Target, a bacterial polymerase beta nucleotidyltransferase domain-containing protein: MTKKINFEKKTIKKICEENDIKYLGLFGSYARNEANQKSDVDLLVSFIKSKGFFELVQIENKFSKAFNVKVDLVTKNALNVYLKPYVNKDLKTLYNVNTR

Starting binder, a nanobody numbered sequentially along its chain: QVQLVESGGGSVQAGGSLRLSCAASGSTSSILNMGWFRQAPGKEREGVAALNIRKGSTYYADSVKGRFTVSLDNAKNTVYLQMNSLKPEDTALYYCAAKGVWYGPGRQELPRIYWGQGTQVTVSA

Co-folded model of the target and the binder:
Amino acid sequence: MTKKINFEKKTIKKICEENDIKYLGLFGSYARNEANQKSDVDLLVSFIKSKGFFELVQIENKFSKAFNVKVDLVTKNALNVYLKPYVNKDLKTLYNVNTR
Amino acid sequence: QVQLVESGGGSVQAGGSLRLSCAASGSTSSILNMGWFRQAPGKEREGVAALNIRKGSTYYADSVKGRFTVSLDNAKNTVYLQMNSLKPEDTALYYCAAKGVWYGPGRQELPRIYWGQGTQVTVSA
């Protein structure tokens, strides 16, 4: 049985603006509509300015609360050449600072 | 996968000391950061102390600077939090966290933050 989450745009925009997020994308099982009750939400993120470990944990928690599910936040600069195709094949944009 | 197991929590009088341990197992060579977070009843979880594994640099919340020391035993893949001059305000559930990099294909191997189950610290006046 697949699980679906409402990725409400106003909530996402607020969190992204408050935390200097440049890009936020959904990938993994939720992006493929294959998520179950055990699935975490996988989010790819990049920031306008660097974030430390404490800040990353805080931001991940904000998304987890907003979606009422465990969120795994993956920074774009942590992707290597082998990871990029895996992430990009499913990627769905949730927020981009450069679009309206 | 990384698994984190905390130990060393307990009850102590104000002014006392405790040492928390966090043993990491599994894919530990990928860990970039390890640290401690805490959550008191009715409050948000907050960062306490952390270190960068490769550089050895450390970070502390202002409220614990000079009283708490985070350290690493690379041979045991264990991070410690030495807590001195404890105050009632330090009462909280203390969590170990680790941030790793992705190793290969599969969602369980993506860069993510891993959490322990938490260990309670209670400081009485």

All structures and effects on binding here are computed predictions, and none has been measured.

## Step 1

The Arg107Lys + Leu110Thr variant is predicted to engage the target less strongly than the reference, the best design so far and here the starting one. In the binder's CDR3 loop, Arg107 has no steady partner, while Leu110 rests against target Phe27. The variant cannot be placed reliably, perhaps because threonine covers that ring poorly. Only improvements are carried forward, so both mutations are dropped.

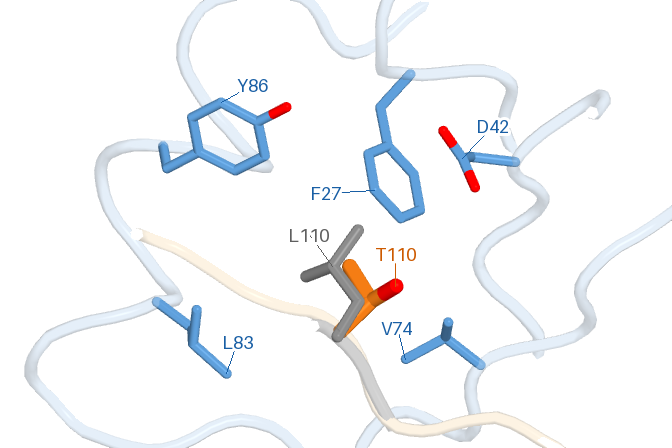
Leu110Thr near target Phe27 and Val74, with the old side chain gray, the new one orange and target residues blue. These views use one predicted model apiece and draw its polar contacts as dashes; only those that persist from model to model count as bonds in the text.

## Step 2

What Val101Arg does to predicted binding is weaken it. This CDR3 valine makes no consistent target contact, and arginine leaves the binding mode uncertain. The contacts do not explain the loss.

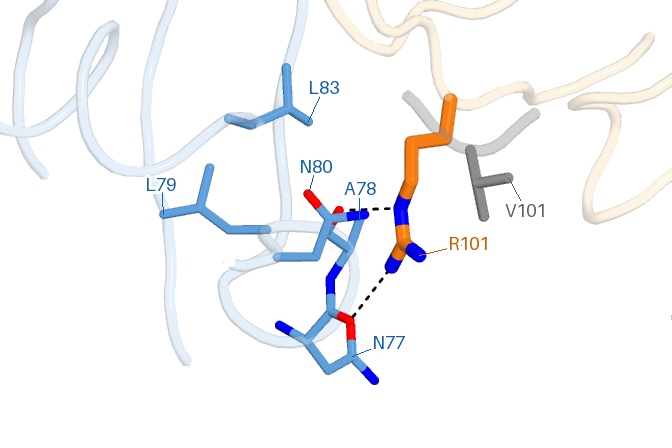
Val101Arg near target Ala78, Leu79 and Leu83.

## Step 3

Adding Arg112Lys should make binding tighter. The CDR3 lysine keeps arginine's salt bridge to target Asp72 and also lies against that residue, while binder Ile113 gains contact with target Leu56. The closer fit apparently outweighs the nearby like charge of target Lys70. This variant becomes the reference.

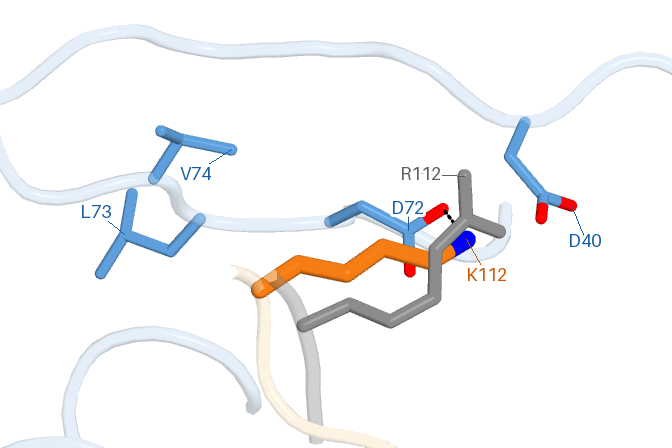
Arg112Lys near target Asp72 and Val74.

## Step 4

The Ala97Asn + Lys112Ser + Ile113Leu variant is predicted to engage the target far less strongly than the reference, with no dependable placement. In the reference's CDR3, Ala97 meets target Phe53, Lys112 pairs with Asp72, and Ile113 covers Phe53, Leu56 and Val57. Added polarity, lost charge or altered shape could each be responsible.

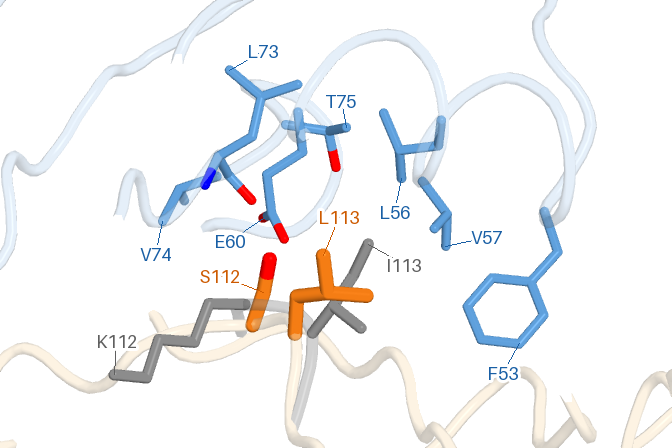
Lys112Ser + Ile113Leu, laid onto the earlier pose, near target Phe53, Leu56 and Val57.

## Step 5

The predicted effect of Asn33Asp + Trp102Phe is to strengthen binding, and both are kept in the new reference. Binder position 33, in CDR1, lies against target Phe53 before and after. Neither ring at CDR3 position 102 has a steady partner in this comparison, so the contacts leave the gain unexplained.

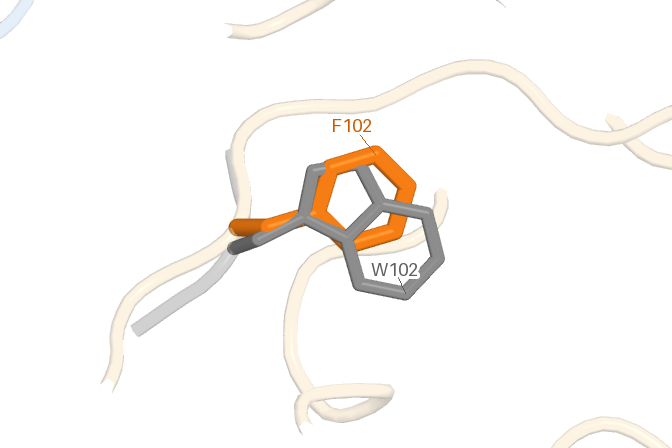
Trp102Phe, with no target residue close enough to be drawn.

## Step 6

Adding Gly35Ala + Tyr59Phe + Leu110Phe should make binding much weaker. Binder Ala35 (CDR1) and Phe59 (CDR2) press more closely on target Phe53 and Phe54, respectively, and Phe110 reaches target Leu83 as well as Phe27. However, binder Ala97 loses target Phe53, Lys99 its hydrogen bond to Thr75, and Pro111 its contact with Leu79. Added bulk may displace existing contacts.

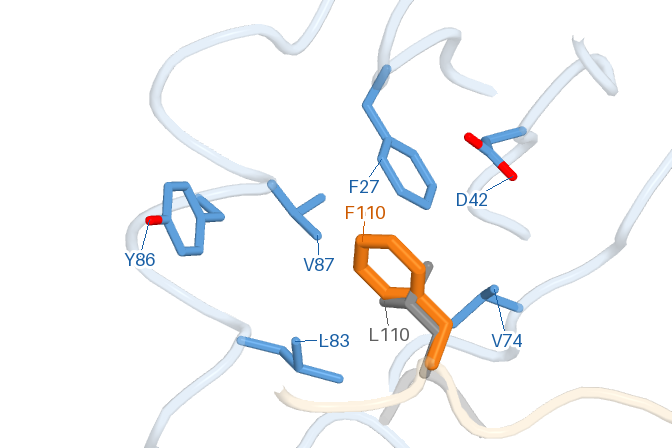
Leu110Phe near target Phe27 and Leu83.

## Step 7

The Ala97Met + Glu109Ile variant is predicted to engage the target far less strongly than the reference, and its position is uncertain. Binder Ala97 already contacts target Phe53 and may have no room to grow. The loss could also come from CDR3 position 109, although its glutamate only grazes target Leu83.

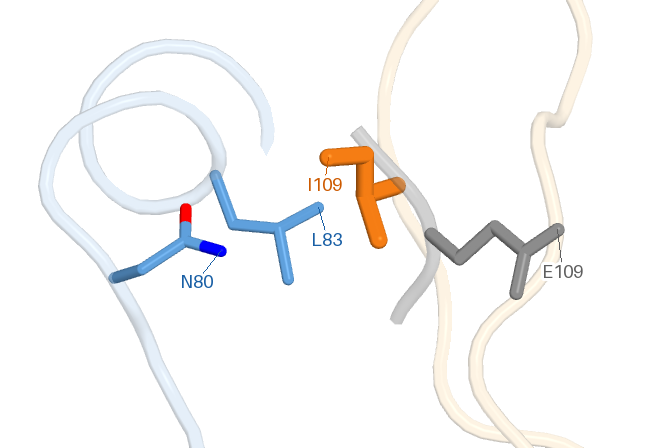
Glu109Ile near target Asn80 and Leu83.

## Step 8

What Ile113Thr does to modelled binding is weaken it greatly. Threonine gives up isoleucine's hold on target Phe53, Leu56 and Val57 for hydrogen bonds with target Glu60, Lys70 and Asp72. Binder Lys99 gains a salt bridge to target Glu60, but binder Glu44 loses its own to Lys65. The new polar contacts seem poor compensation for uncovering a hydrophobic helix face.

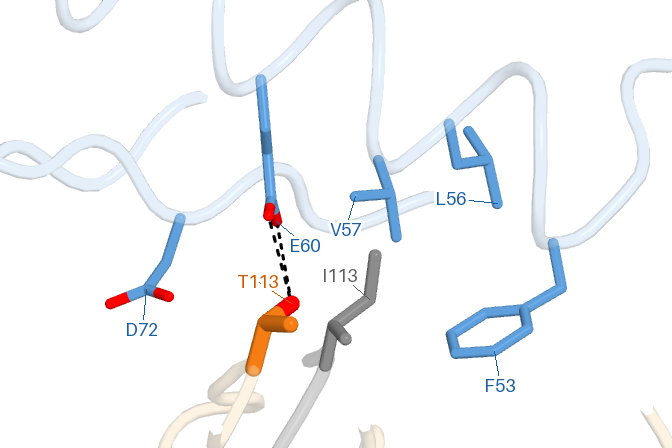
Ile113Thr near target Phe53, Leu56, Val57 and Glu60.

## Step 9

Adding Met34Leu + Lys99Val + Ile113Trp should make binding much weaker, and no reliable complex emerges. Binder Met34, in CDR1, only brushes target Phe53, but Lys99 lies along Phe53 and Leu56 and hydrogen-bonds to Thr75. Valine lacks that reach and polar tip, while tryptophan may overfill the site of binder Ile113.

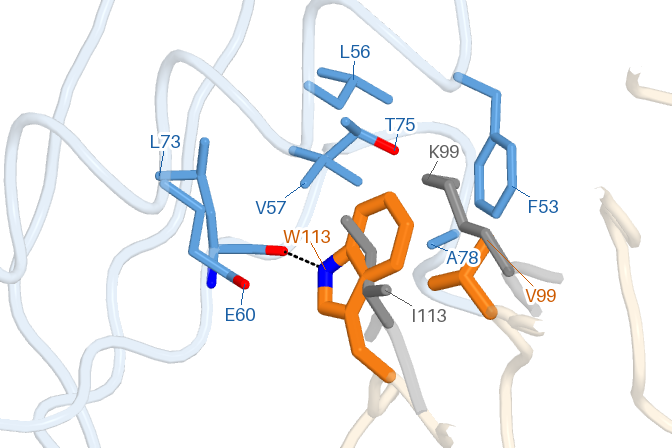
Ile113Trp + Lys99Val near target Phe53, Leu56 and Thr75.

## Step 10

The Gly35Arg + Val101Ile + Gln108Asn variant is predicted to engage the target far less strongly than the reference, without a clear binding mode. In the reference, binder Gly35 skims target Phe53, Val101 meets Ala78, and Gln108 meets Tyr82. Crowding by arginine is a plausible cause, though it is not isolated.

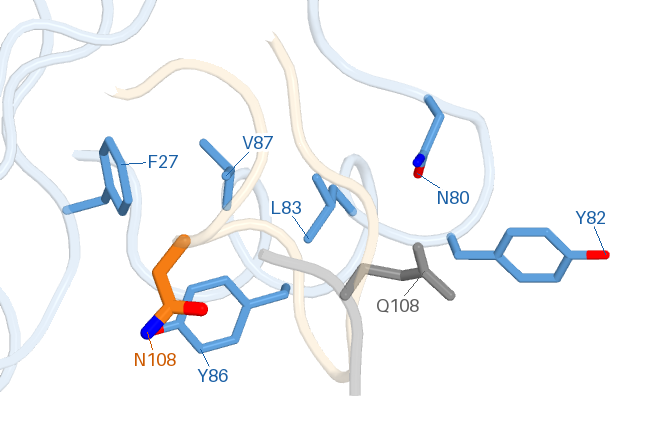
Gln108Asn, laid onto the earlier pose, near target Tyr82 and Leu83.

## Step 11

The computed effect of Gln108Glu + Leu110Gly + Pro111Ala is to strengthen binding. The pose shifts, and binder Glu108 forms a salt bridge with target Lys76, replacing glutamine's contact with Tyr82. Binder Gly110 leaves target Phe27 and skims Thr75 to Asn77. Binder Ala111 trades proline's contacts with target Val74, Ala78 and Leu79 for backbone hydrogen bonding with Thr75.

Alanine has the backbone NH that proline lacks, and glycine adds flexibility, so together they may let CDR3 settle along the target strand. Binder Phe102 also gains target Val74, although Lys99 loses Leu56 and Thr75. All three mutations enter the reference, and their shares in the gain cannot be separated.

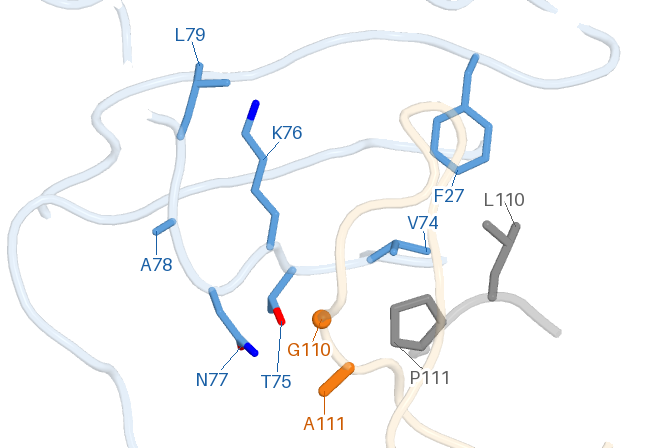
Pro111Ala + Leu110Gly near target Val74, Thr75 and Lys76.

## Step 12

Adding Gly104Ala + Arg107Glu + Gly110Pro should make binding much weaker. The pose moves, and none of these CDR3 positions keeps steady contact, including 107, where arginine rests on target Tyr86 in the reference. Binder Phe102 loses target Val74, and Pro105 loses Phe27 and Leu44. Replacing the glycines may restrict the loop's shape.

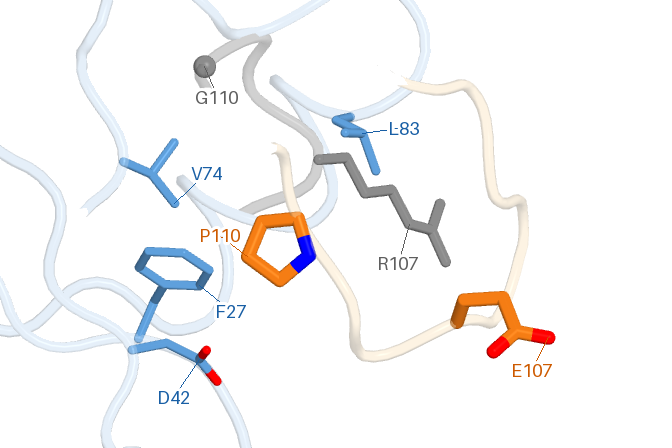
Gly110Pro + Arg107Glu, with the old binder laid onto the new pose, near target Phe27 and Val74.

## Step 13

The Gly35Ile variant is predicted to engage the target far less strongly than the reference. Isoleucine contacts target Phe53 more fully than glycine does, but binder Phe37 and Ala50 lose that ring, and Glu44 loses its salt bridge to target Lys65. Binder Lys112 pairs with target Asp72 without rescuing the design. Glycine probably supplies the space that the ring occupies.

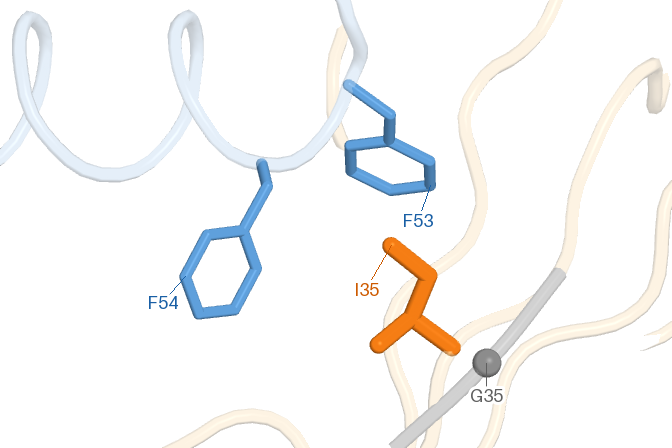
Gly35Ile near target Phe53 and Phe54.

## Step 14

What Ala111Asp + Lys112Arg does to predicted binding is weaken it. Binder Asp111 keeps only part of alanine's hydrogen bonding to target Thr75, while Arg112 stays on Val74 and adds a salt bridge to Asp42. Binder Pro105 loses its hydrogen bond to target Asn88, and Arg107 leaves Tyr86. These losses apparently outweigh the new charge pair.

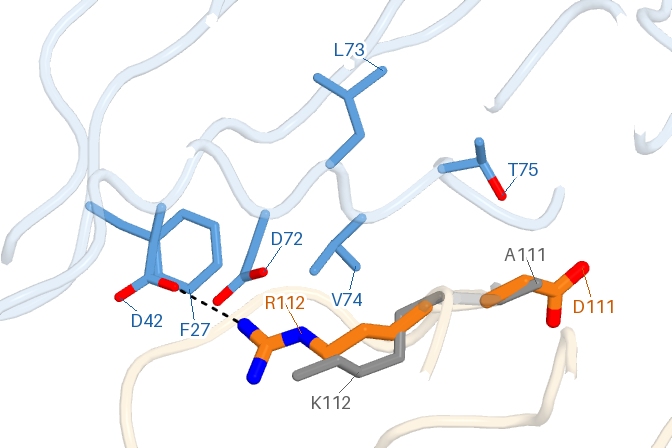
Ala111Asp + Lys112Arg near target Asp42, Val74 and Thr75.

## Step 15

Adding Gly110Ile should make binding much weaker. Like glycine, isoleucine has only glancing contact with the target strand, yet binder Phe102 loses target Val74, and Pro105 loses Phe27 and Leu44. Step 12 shows the same losses, suggesting that this loop arrangement depends on glycine at binder position 110.

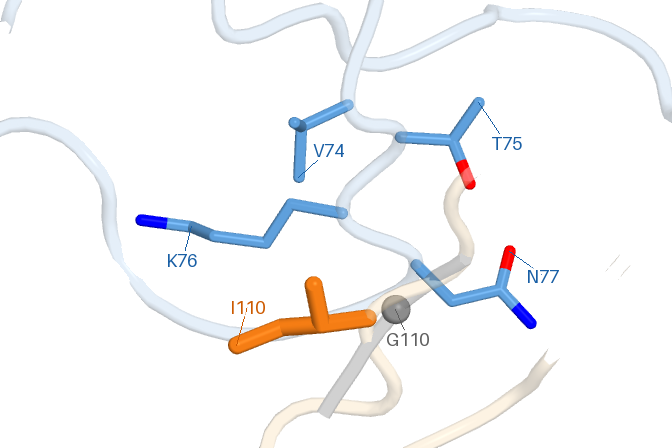
Gly110Ile near target Val74, Thr75, Lys76 and Asn77.

## Step 16

The Glu109Thr variant is predicted to engage the target less strongly than the reference. Binder Glu109 hydrogen-bonds with target Asn77, including backbone to backbone, whereas threonine merely brushes it. Binder Pro105 and Arg107 also lose contacts, though Lys112 pairs with target Asp72. A short, branched side chain may disturb the backbone alignment.

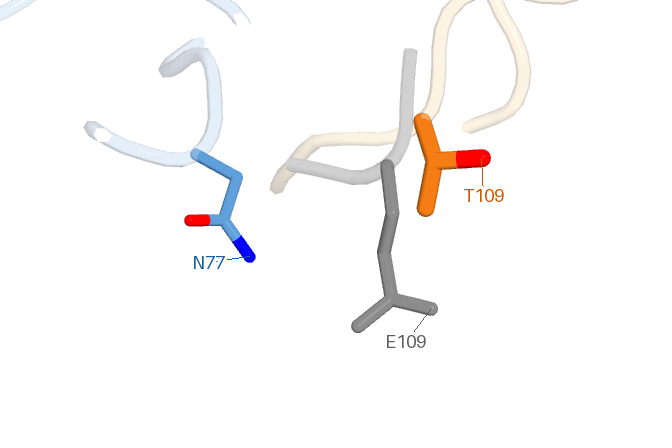
Glu109Thr near target Asn77.

## Step 17

The expected effect of Glu109Gln is to leave binding about as it is, so the reference stands. Glutamine preserves the backbone pairing with target Asn77. Together with the threonine result, this suggests that shape matters more than charge here.

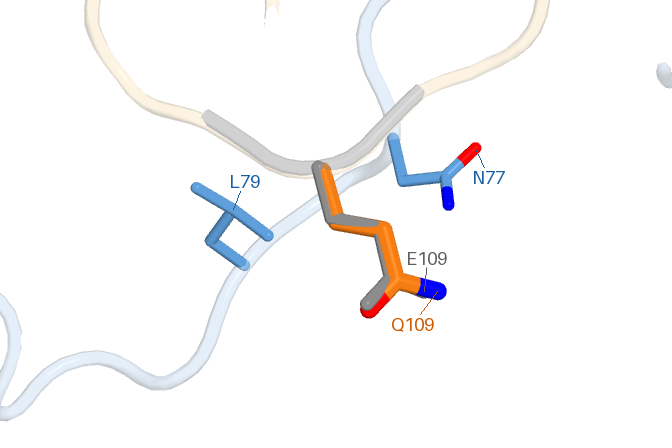
Glu109Gln near target Asn77 and Leu79.

## Step 18

Adding Ala50Gly should make binding essentially no different, and alanine is retained. This CDR2 methyl group contacts target Phe53 and Phe54, while glycine only grazes Phe54. Other binder residues around these rings presumably suffice.

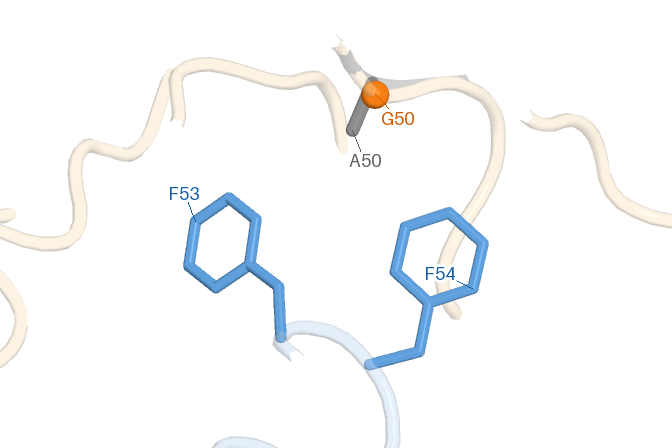
Ala50Gly near target Phe53 and Phe54.

## Step 19

The Gly35Ser + Phe102Leu + Arg107Ser variant is predicted to engage the target far less strongly than the reference. In a shifted pose, binder Leu102 keeps target Val74, but Ser107 loses Tyr86, and Pro105 loses Phe27 and Leu44. Binder Ser35 presses on target Phe53 as Ala50 loses it, echoing step 13, though no single mutation can be blamed.

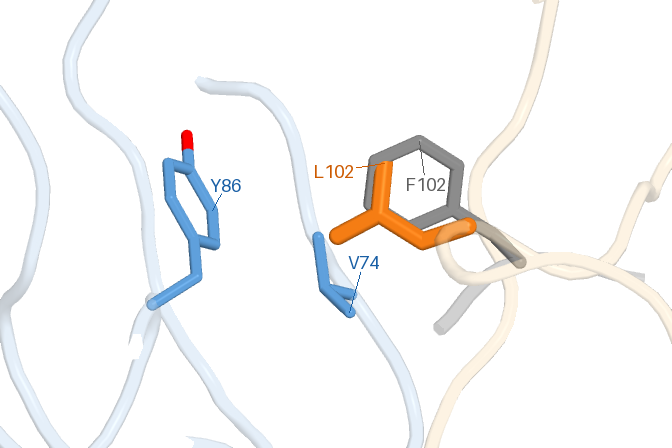
Phe102Leu near target Val74 and Tyr86.

## What the target asks of a binder

The best design is the one from step 11, carrying Asn33Asp + Trp102Phe + Gln108Glu + Leu110Gly + Pro111Ala + Arg112Lys. It is predicted to bind far better than the starting design, with a confidently modelled interface.

Final binder: QVQLVESGGGSVQAGGSLRLSCAASGSTSSILDMGWFRQAPGKEREGVAALNIRKGSTYYADSVKGRFTVSLDNAKNTVYLQMNSLKPEDTALYYCAAKGVFYGPGREEGAKIYWGQGTQVTVSA

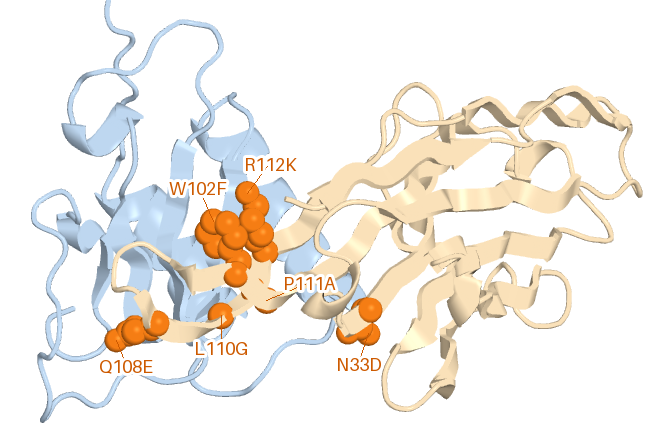
The final complex, with the target pale blue, the binder pale orange and side chains that differ from the start as orange spheres.

The predictions favor a snug, largely hydrophobic cover for target Phe53, Phe54, Leu56 and Val57. Binder Phe37, Tyr59, Ile113 and Trp115 supply it, helped by Asp33, a small Ala97 and the long chain of Lys99, while Gly35 appears to leave room for target Phe53. At the edge, binder Glu44 pairs with target Lys65.

They also favor a CDR3 backbone that hydrogen-bonds to target Thr75 and Asn77, with alanine at binder position 111, glycine at 110, and glutamate or glutamine at 109. Around this stretch, binder Glu108 pairs with target Lys76, Phe102 and Lys112 meet Val74, Pro105 meets Phe27, Leu44 and Asn88, and Arg107 rests on Tyr86.

The changes to avoid, by these predictions, are added bulk at binder position 35, a polar replacement for Ile113, and branched residues at 109 or 110. Extra salt bridges do not appear to repay disturbed hydrophobic packing or a displaced CDR3.